# Reshaping a minibinder against an RcpC/CpaB domain protein

The starting design is a 68-residue minibinder that lays its third strand alongside a strand of its target, an Flp pilus assembly protein RcpC/CpaB domain-containing protein from Chloroflexota. All structures and outcomes here are computed predictions, with no experimental measurements behind them.

Target sequence: MDIFSQDPNDVRLRPEEVRLREVQAMPLLDGNRVKVLVELTPFIKRPNLEITITTASGKEVAHASILETMLRKVEVILHMRGTEPGSEYTLESTVYYQSLPEPSDNPMDLTLPDPMIVDRQKVIFLLPPSET

Starting binder: GVTVLSAEDLPSGEVEFELEYYDPDDGDYFIDILIVPRKYAEDVLRKEAEAPDRKKFIAYFAVAAAQQ

This is the structural model for those sequences.
């Protein structure tokens, strides 16, 4: 690839321009795990991903963090707790960057700023019924 | 606290951790997945012993990565 000429779809993007291209949730047959696929736009700086699975009432039943991901196409298997076969769940994937703390005269003031969230997507999925 | 159940090197140069922690609000244990570049893997193990708060633990590494 010529470094001075790039396909627009392959151009690495600045943090504020990075987006989720695809988010998929694929429950495994054991009823307790979900394979998650996330595809990002190309990026200049490696972003962070936070992935959660919640019940219809909003209770968190699974969580994953991928920090400074090395890949645009991420695959991870999450472990769900307290699952009900056949029930509906929401997978949420959030792409963010952590802002650096403001310069401070006080070296003990390490308050972290809120993350810069650049994209977020939700996918609804059903767990399979018991035993298949 | 937080317990490391497993640590797996990935071909990408990342390390995938399975972390178990107790959630007193639910009265049950959770398994979190944490994937970080290998250069932070020893820090994850060290911070595991010290970290009571998952969100601050994760935020710490996100800041460290941003400083590169």
């Amino acid at each position: 690839m010529d470094i001075f000429s790039q396909d627009p779809n392959d151009v690495r993007l600045r943090p504020e321009e990075v987006r989720l291209r695809e988010v998929q949730a694929m429950p495994l047959l054991d009823g307790n795990r979900v394979k998650v696929l996330v595809e990002l736009t190309p990026f200049i700086k490696r972003p962070n991903l936070e992935i959660t699975i919640t019940t219809a009432s909003g209770k968190e039943v699974a969580h994953a963090s991928i920090l400074e991901t090395m890949l645009r196409k991420v695959e991870v298997i999450l472990h769900m707790r307290g699952t009900e076969p056949g029930s509906e769940y929401t997978l949420e994937s959030t792409v963010y960057y952590q802002s650096l703390p403001e310069p401070s005269d006080n070296p003990m003031d390490l308050t972290l700023p809120d993350p810069m969230i650049v994209d977020r997507q939700k996918v609804i999925f059903l767990l399979p019924p018991s035993e298949t | 606290g937080v317990t490391v159940l497993s640590a797996e090197d990935l071909p990408s140069g990342e390390v995938e951790f399975e972390l178990e922690y107790y959630d007193p609000d639910d009265g049950d244990y959770f398994i979190d997945i944490l994937i970080v570049p290998r250069k932070y893997a020893e820090d994850v193990l060290r911070k595991e012993a010290e970290a009571p708060d998952r969100k601050k633990f994760i935020a710490y590494f996100a800041v460290a990565a941003a400083q590169q």

Binder Ile33 and Ile35 form backbone hydrogen bonds with target His63, Ser65 and Leu67. The binder's second helix rests against that same strand and reaches target Gln98, Leu100 and Pro101. Each mutant is made from, and compared with, the baseline: the best design so far.

## D28W/V63T

Binder Asp28, in the third strand, grazes target Arg81, while binder Val63, in the second helix, rests on target Pro101. Does D28W/V63T improve or worsen predicted binding?

Prediction: Neither; it looks neutral. Trp28 lies against target Arg81, and Thr63 touches target Pro101 and Leu112. Binder Glu18 loses its hydrogen bond to target His79, so gains and losses may cancel.

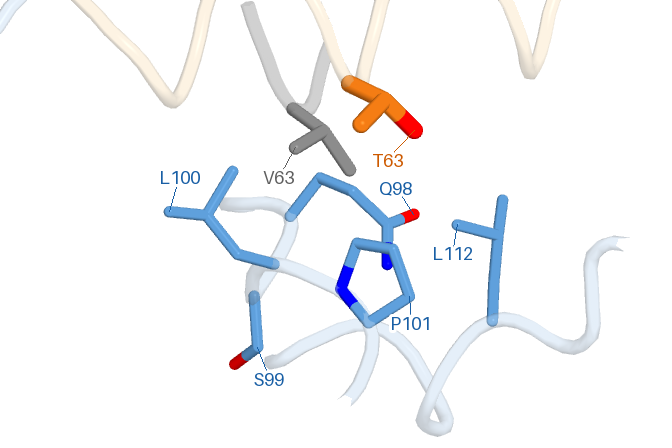
V63T, with the old side chain gray, the new one orange, and target residues including Pro101 and Leu112 blue. Dashes in these pictures mark polar contacts in a single prediction; the description keeps to bonds found in a majority of the models.

## E20R

Binder Glu20, in the second strand, has no lasting target contact. Is E20R predicted to bind more tightly or loosely than the baseline?

Prediction: Neither; expected affinity matches the baseline. Arg20 also finds no partner, which probably explains why reversing the charge is tolerated.

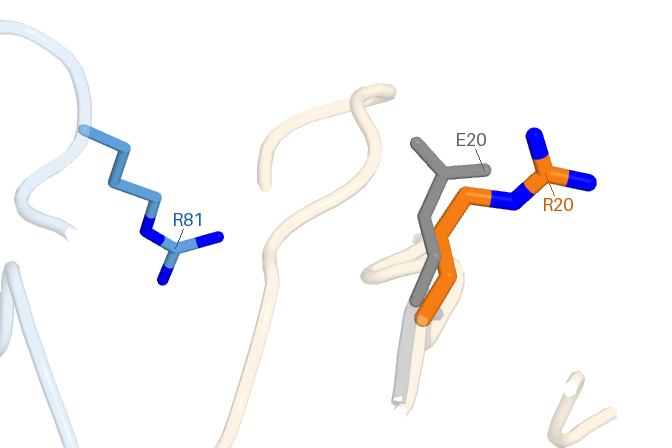
E20R, with target Arg81.

## K39F

Binder Lys39, in the first helix, sits near the similarly charged target Arg46. Is K39F better, worse or the same for modelled binding?

Prediction: The same. Phe39 removes the charge but makes no stable contact, suggesting that the repulsion costs little.

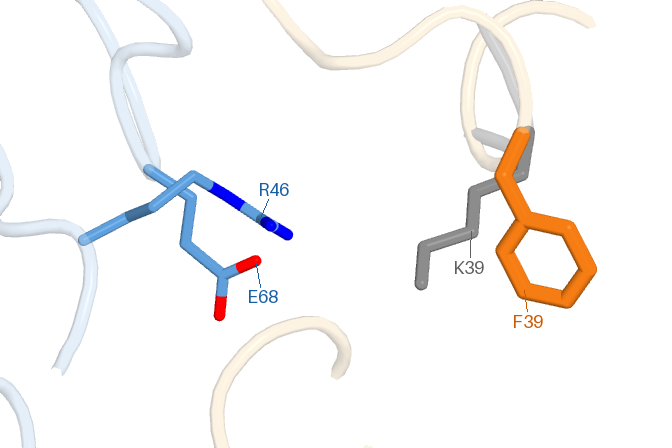
K39F, with target Arg46 and Glu68.

## Y21F/D26F

Binder Tyr21, in the second strand, has no regular target partner, and loop residue Asp26 only brushes target Lys59. Does Y21F/D26F improve predicted affinity?

Prediction: No, it holds steady. Phe21 stays unengaged, while Phe26 leans on target Lys59 and Arg81. Contact with such flexible side chains may be worth little.

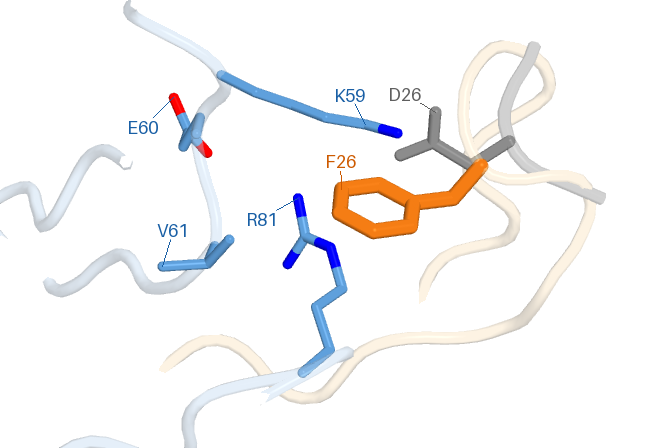
D26F, with target Lys59, Glu60, Val61 and Arg81.

## E18D/P37S

Binder Glu18, in the second strand, hydrogen-bonds to target His79, and Pro37, in the third, rests against target Glu68. In what direction, if any, would E18D/P37S move computed binding?

Prediction: It stays put. Neither new residue keeps the contact, and binder Ile33 also leaves target His79, so these interactions appear dispensable here.

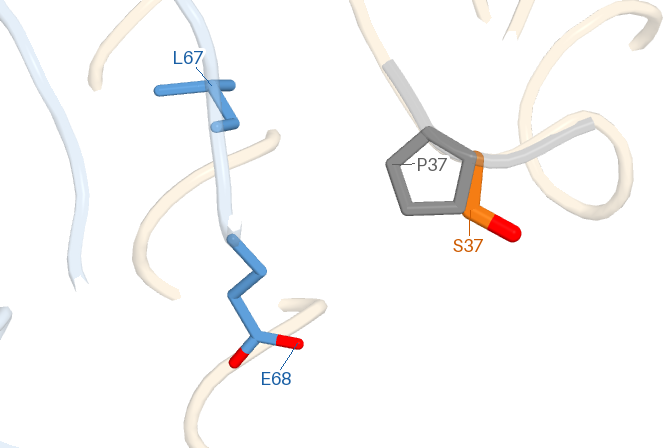
P37S, with target Leu67 and Glu68.

## F30W/V63T

Binder Phe30, in the third strand, lies against target Arg81, and binder Val63 against target Pro101. Does F30W/V63T strengthen or weaken predicted binding?

Prediction: Neither. The larger Trp30 spreads across target Glu60, Val61, Ala62 and Arg81, and Thr63 keeps valine's partner. Covering more of this partly charged surface is apparently not enough.

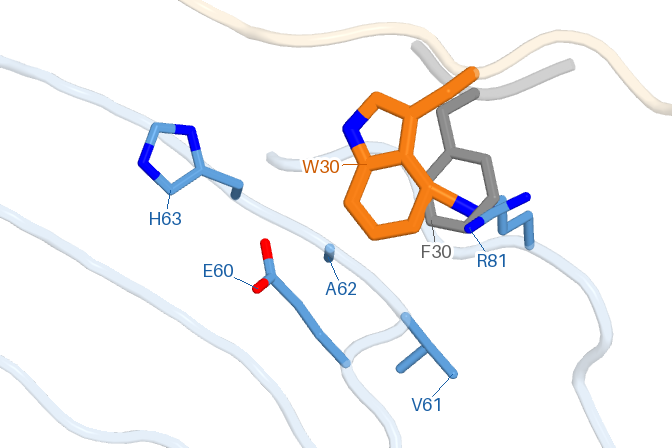
F30W, with target Glu60 through His63 and Arg81.

## Y29E

Binder Tyr29, in the third strand, skims target Arg81. Is Y29E expected to be a tighter or looser binder?

Prediction: Neither; it matches the baseline. Glu29 could in principle form a salt bridge, but it too only skims the arginine.

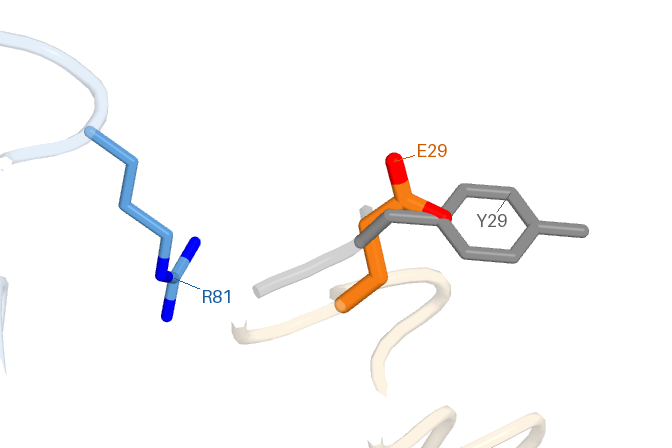
Y29E, with target Arg81.

## Y29F/R54Q

Binder Tyr29 brushes target Arg81. Binder Arg54, in the second helix, forms a salt bridge with target Glu60 and touches target His63. Is Y29F/R54Q better, worse or the same for predicted binding?

Prediction: The same. Neither replacement holds on to the target. The salt bridge may contribute little, as is common when water competes for the charges.

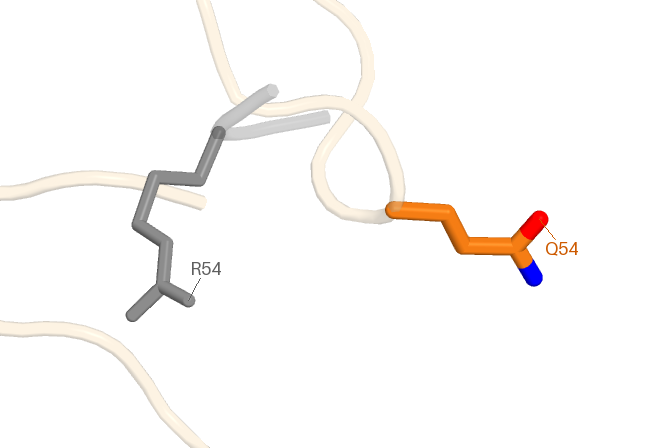
R54Q, with the old binder overlaid on the new pose and no target residue near enough to draw.

## A62R/A66R

In the binder's second helix, Ala62 touches target Gln98 and Ala66 touches target Leu100. Does A62R/A66R improve modelled affinity?

Prediction: Yes, it improves, and this mutant becomes the baseline. Arg62 stretches over target Leu67 and Leu100 and hydrogen-bonds to target Gln98, whereas Arg66 has no settled partner in this model. Binder Tyr40, Tyr60 and Val63 gain packing against target Glu68, Met108 and Leu110, respectively. Arginine's long stem and polar tip plausibly suit this mixed surface, although neither replacement is tested alone.

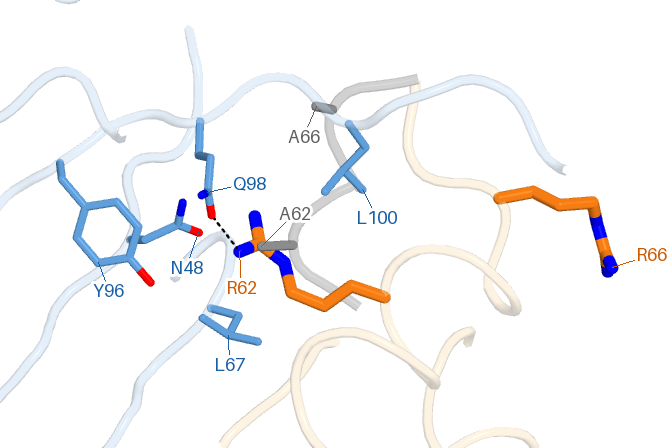
A62R/A66R, with the old binder overlaid on the new pose and target residues including Leu67, Gln98 and Leu100.

## E14H/I33R

Binder Glu14, in the second strand, touches target Met70 and hydrogen-bonds to its backbone. Binder Ile33, in the paired strand, nestles among target Ala64, Val76 and His79. Which way, if any, would E14H/I33R move predicted binding?

Prediction: Sharply downward. His14 bonds to the backbone of target Leu67 and Glu68. Arg33 keeps the strand pairing and reaches target Ile77 and Leu78, but the binder shifts and its Ile35 loses target Val76. A charge in this largely nonpolar patch is a likely cause, though His14 may share the blame.

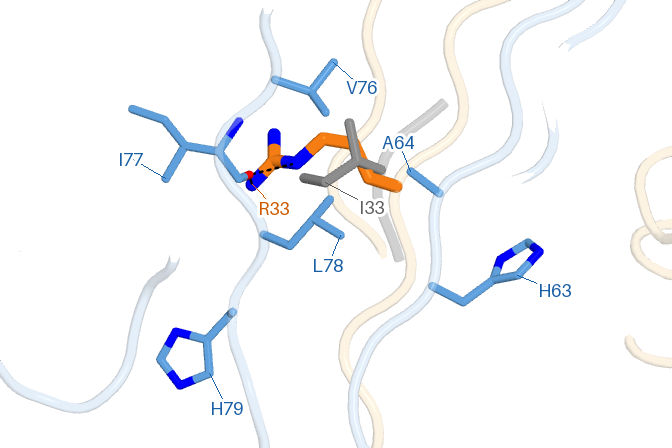
I33R, with target His63, Ala64 and Val76 through His79.

## K39E/K56E

Binder Lys39 lies near target Arg46, and Lys56, in the binder's second helix, just reaches target Met108. Does K39E/K56E improve or worsen computed binding?

Prediction: Neither; it looks neutral. Glu39 scarcely meets target Arg46, and Glu56 has no partner. Binder Tyr60 loses its packing against target Met108, while binder Arg62 gains a salt bridge to target Glu50, perhaps compensating.

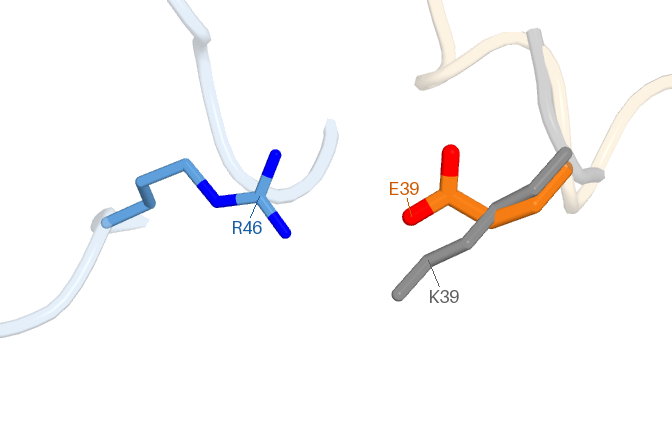
K39E, with target Arg46.

## Y40Q

Binder Tyr40, in the first helix, lies against target Glu68 and hydrogen-bonds to it. Is Y40Q predicted to be tighter or looser than the baseline?

Prediction: Looser. Gln40 hardly reaches the glutamate, and binder Asp23 and Arg62 lose contacts with target Arg81 and Leu100, respectively. Glutamine can donate hydrogen bonds, but seems to lack the reach and broad face that tyrosine supplies.

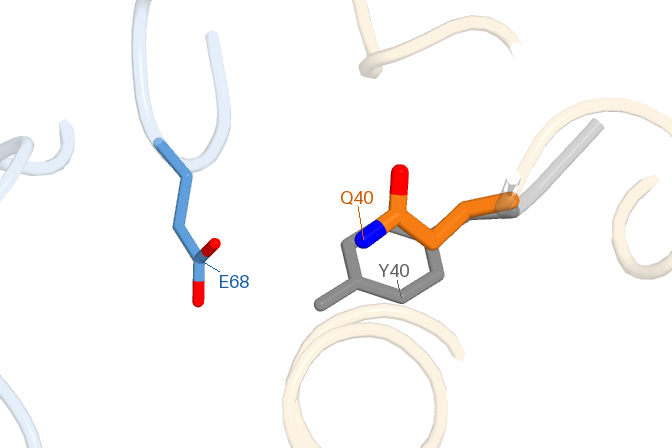
Y40Q, with target Glu68.

## D26L/F30V

In this baseline, binder Asp26 forms a salt bridge with target Arg81, and binder Phe30 rests on the same arginine. Is D26L/F30V better, worse or the same for modelled binding?

Prediction: Better, and both replacements join the baseline. Leu26 settles against target Lys59, and Val30 still touches target Arg81, which now pairs with binder Asp32 in place of Asp23 and Asp26. Binder Lys39 gains a salt bridge to target Glu68, and binder Arg54 a hydrogen bond to target Ser65. Removing a competing charge and a bulky ring may let the target arginine find a better partner, but the two effects cannot be separated.

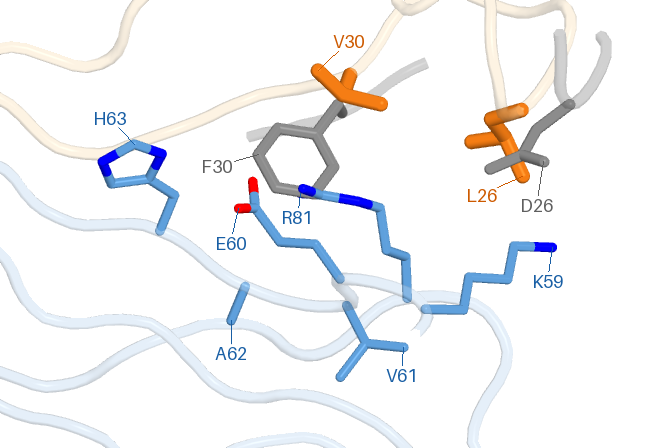
D26L/F30V, with target Lys59 through His63 and Arg81.

## Y40Q/I58V

Binder Tyr40 still holds target Glu68, while Ile58, in the binder's second helix, lightly touches target Ser65 and Leu67. Does Y40Q/I58V improve expected affinity?

Prediction: No, it drops steeply. Gln40 and Val58 only graze target Glu68 and Leu67, respectively, and binder Pro37 comes away from target Glu68 and Met70. Losing the tyrosine probably matters again, and the shorter valine may add to the cost.

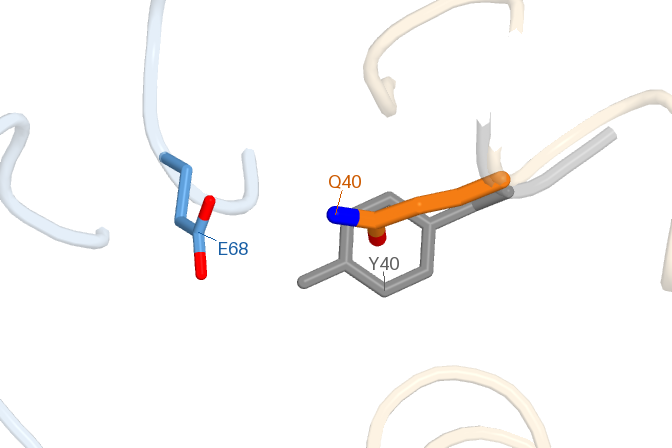
Y40Q, with target Glu68.

## Y40Q/K56E

Binder Tyr40 bonds to target Glu68, and binder Lys56 now hydrogen-bonds to the backbone of target Met108 and Leu110. In what direction, if any, would Y40Q/K56E move predicted binding?

Prediction: Far downward. Gln40 keeps only a glancing contact, Glu56 disengages, and the binder changes position, losing the salt bridge from its Lys39 to target Glu68. Releasing separate anchors together likely explains the size of the loss.

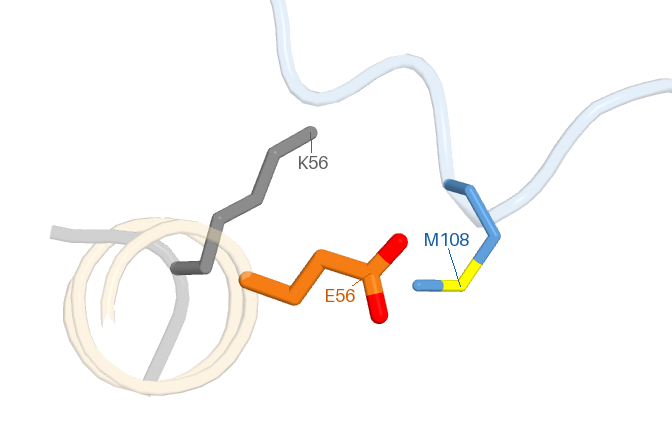
K56E, with target Met108 and the old binder overlaid on the new pose.

## I58V/Y60F

Binder Ile58 brushes target Ser65 and Leu67. On the same binder helix, Tyr60 lies against target Pro107, Met108 and Leu110 and hydrogen-bonds to the proline's backbone. Does I58V/Y60F improve or worsen modelled binding?

Prediction: Worsens it greatly. Phe60 merely skims target Pro107 and Leu110, and Val58 skims target Leu67. Binder Lys39 and Tyr40 also lose their bonds to target Glu68. The Tyr60 hydroxyl may be what holds its ring in place, though I58V could contribute to the loss.

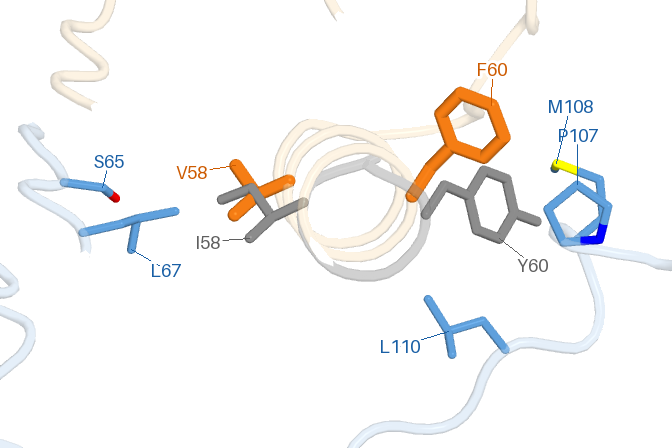
I58V/Y60F, with target Ser65, Leu67, Pro107, Met108 and Leu110.

## A49N

Binder Ala49 sits in a loop without any persistent target contact. Is A49N predicted to bind more tightly or loosely than the baseline?

Prediction: More tightly, and the replacement is carried forward. Asn49 has no persistent target contact either, so the contacts do not explain the gain.

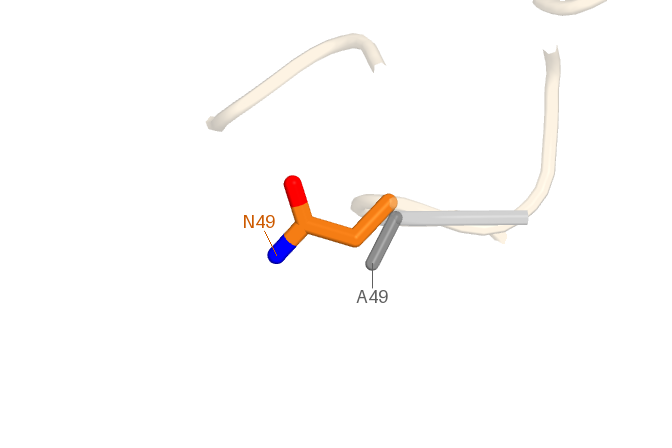
A49N, with no target residue near enough to draw.

## K56E

Binder Lys56 rests on target Leu110 and hydrogen-bonds to its backbone. Is K56E alone better, worse or the same for predicted binding?

Prediction: Much worse. Glu56 loses the contact, and binder Lys39 and Tyr40 release target Glu68. A likely reason is that glutamate cannot donate a hydrogen bond to a backbone carbonyl. The neutral K39E/K56E result fits this reading, since Lys56 has no such bond to lose in that earlier baseline.

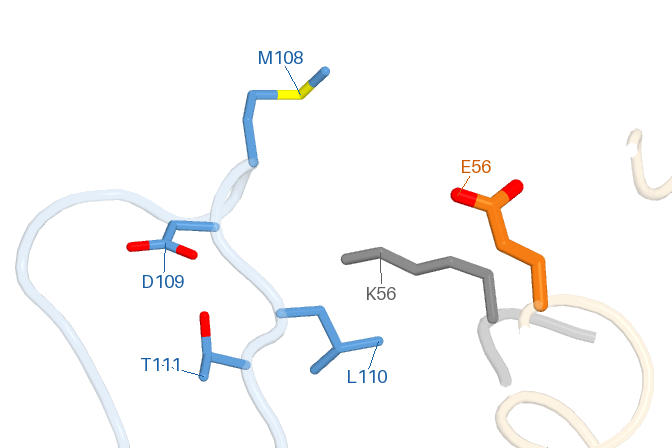
K56E, with target Met108 through Thr111.

## The final design

The best design overall carries D26L/F30V/A49N/A62R/A66R. It is predicted to bind far better than the start, and its interface is modelled with confidence.

Final binder: GVTVLSAEDLPSGEVEFELEYYDPDLGDYVIDILIVPRKYAEDVLRKENEAPDRKKFIAYFRVAARQQ

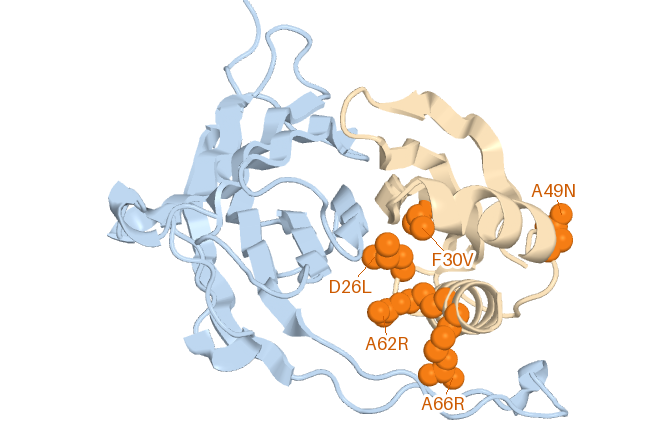
The whole final complex, with the target pale blue, the binder pale orange, and side chains that differ from the start as orange spheres.

## What does this target want from a binder?

The predictions favor a strand paired with target His63 through Leu67, with nonpolar side chains such as isoleucine at binder positions 33 and 35. At one end, they favor binder Tyr40 holding target Glu68. At the other, they favor binder Leu26 and Val30 together, with binder Asp32 meeting target Arg81.

On the binder's second helix, they favor side chains that both pack and donate hydrogen bonds. Lys56 and Tyr60 grip the target backbone around Met108 and Leu110. Arg62 and Arg66, introduced together, reach target Gln98, Leu100 and Pro101 between them in the final model, where Arg62 also pairs with target Glu68. Binder Asn49 is favored for reasons that remain unclear.

The predictions argue against glutamine at binder position 40, and against glutamate at 56 once the lysine is engaged. Arginine at 33, histidine at 14, valine at 58 and phenylalanine at 60 are also suspect, though each is tested only in a pair. Adding larger aromatic side chains around target Arg81 brings no predicted benefit.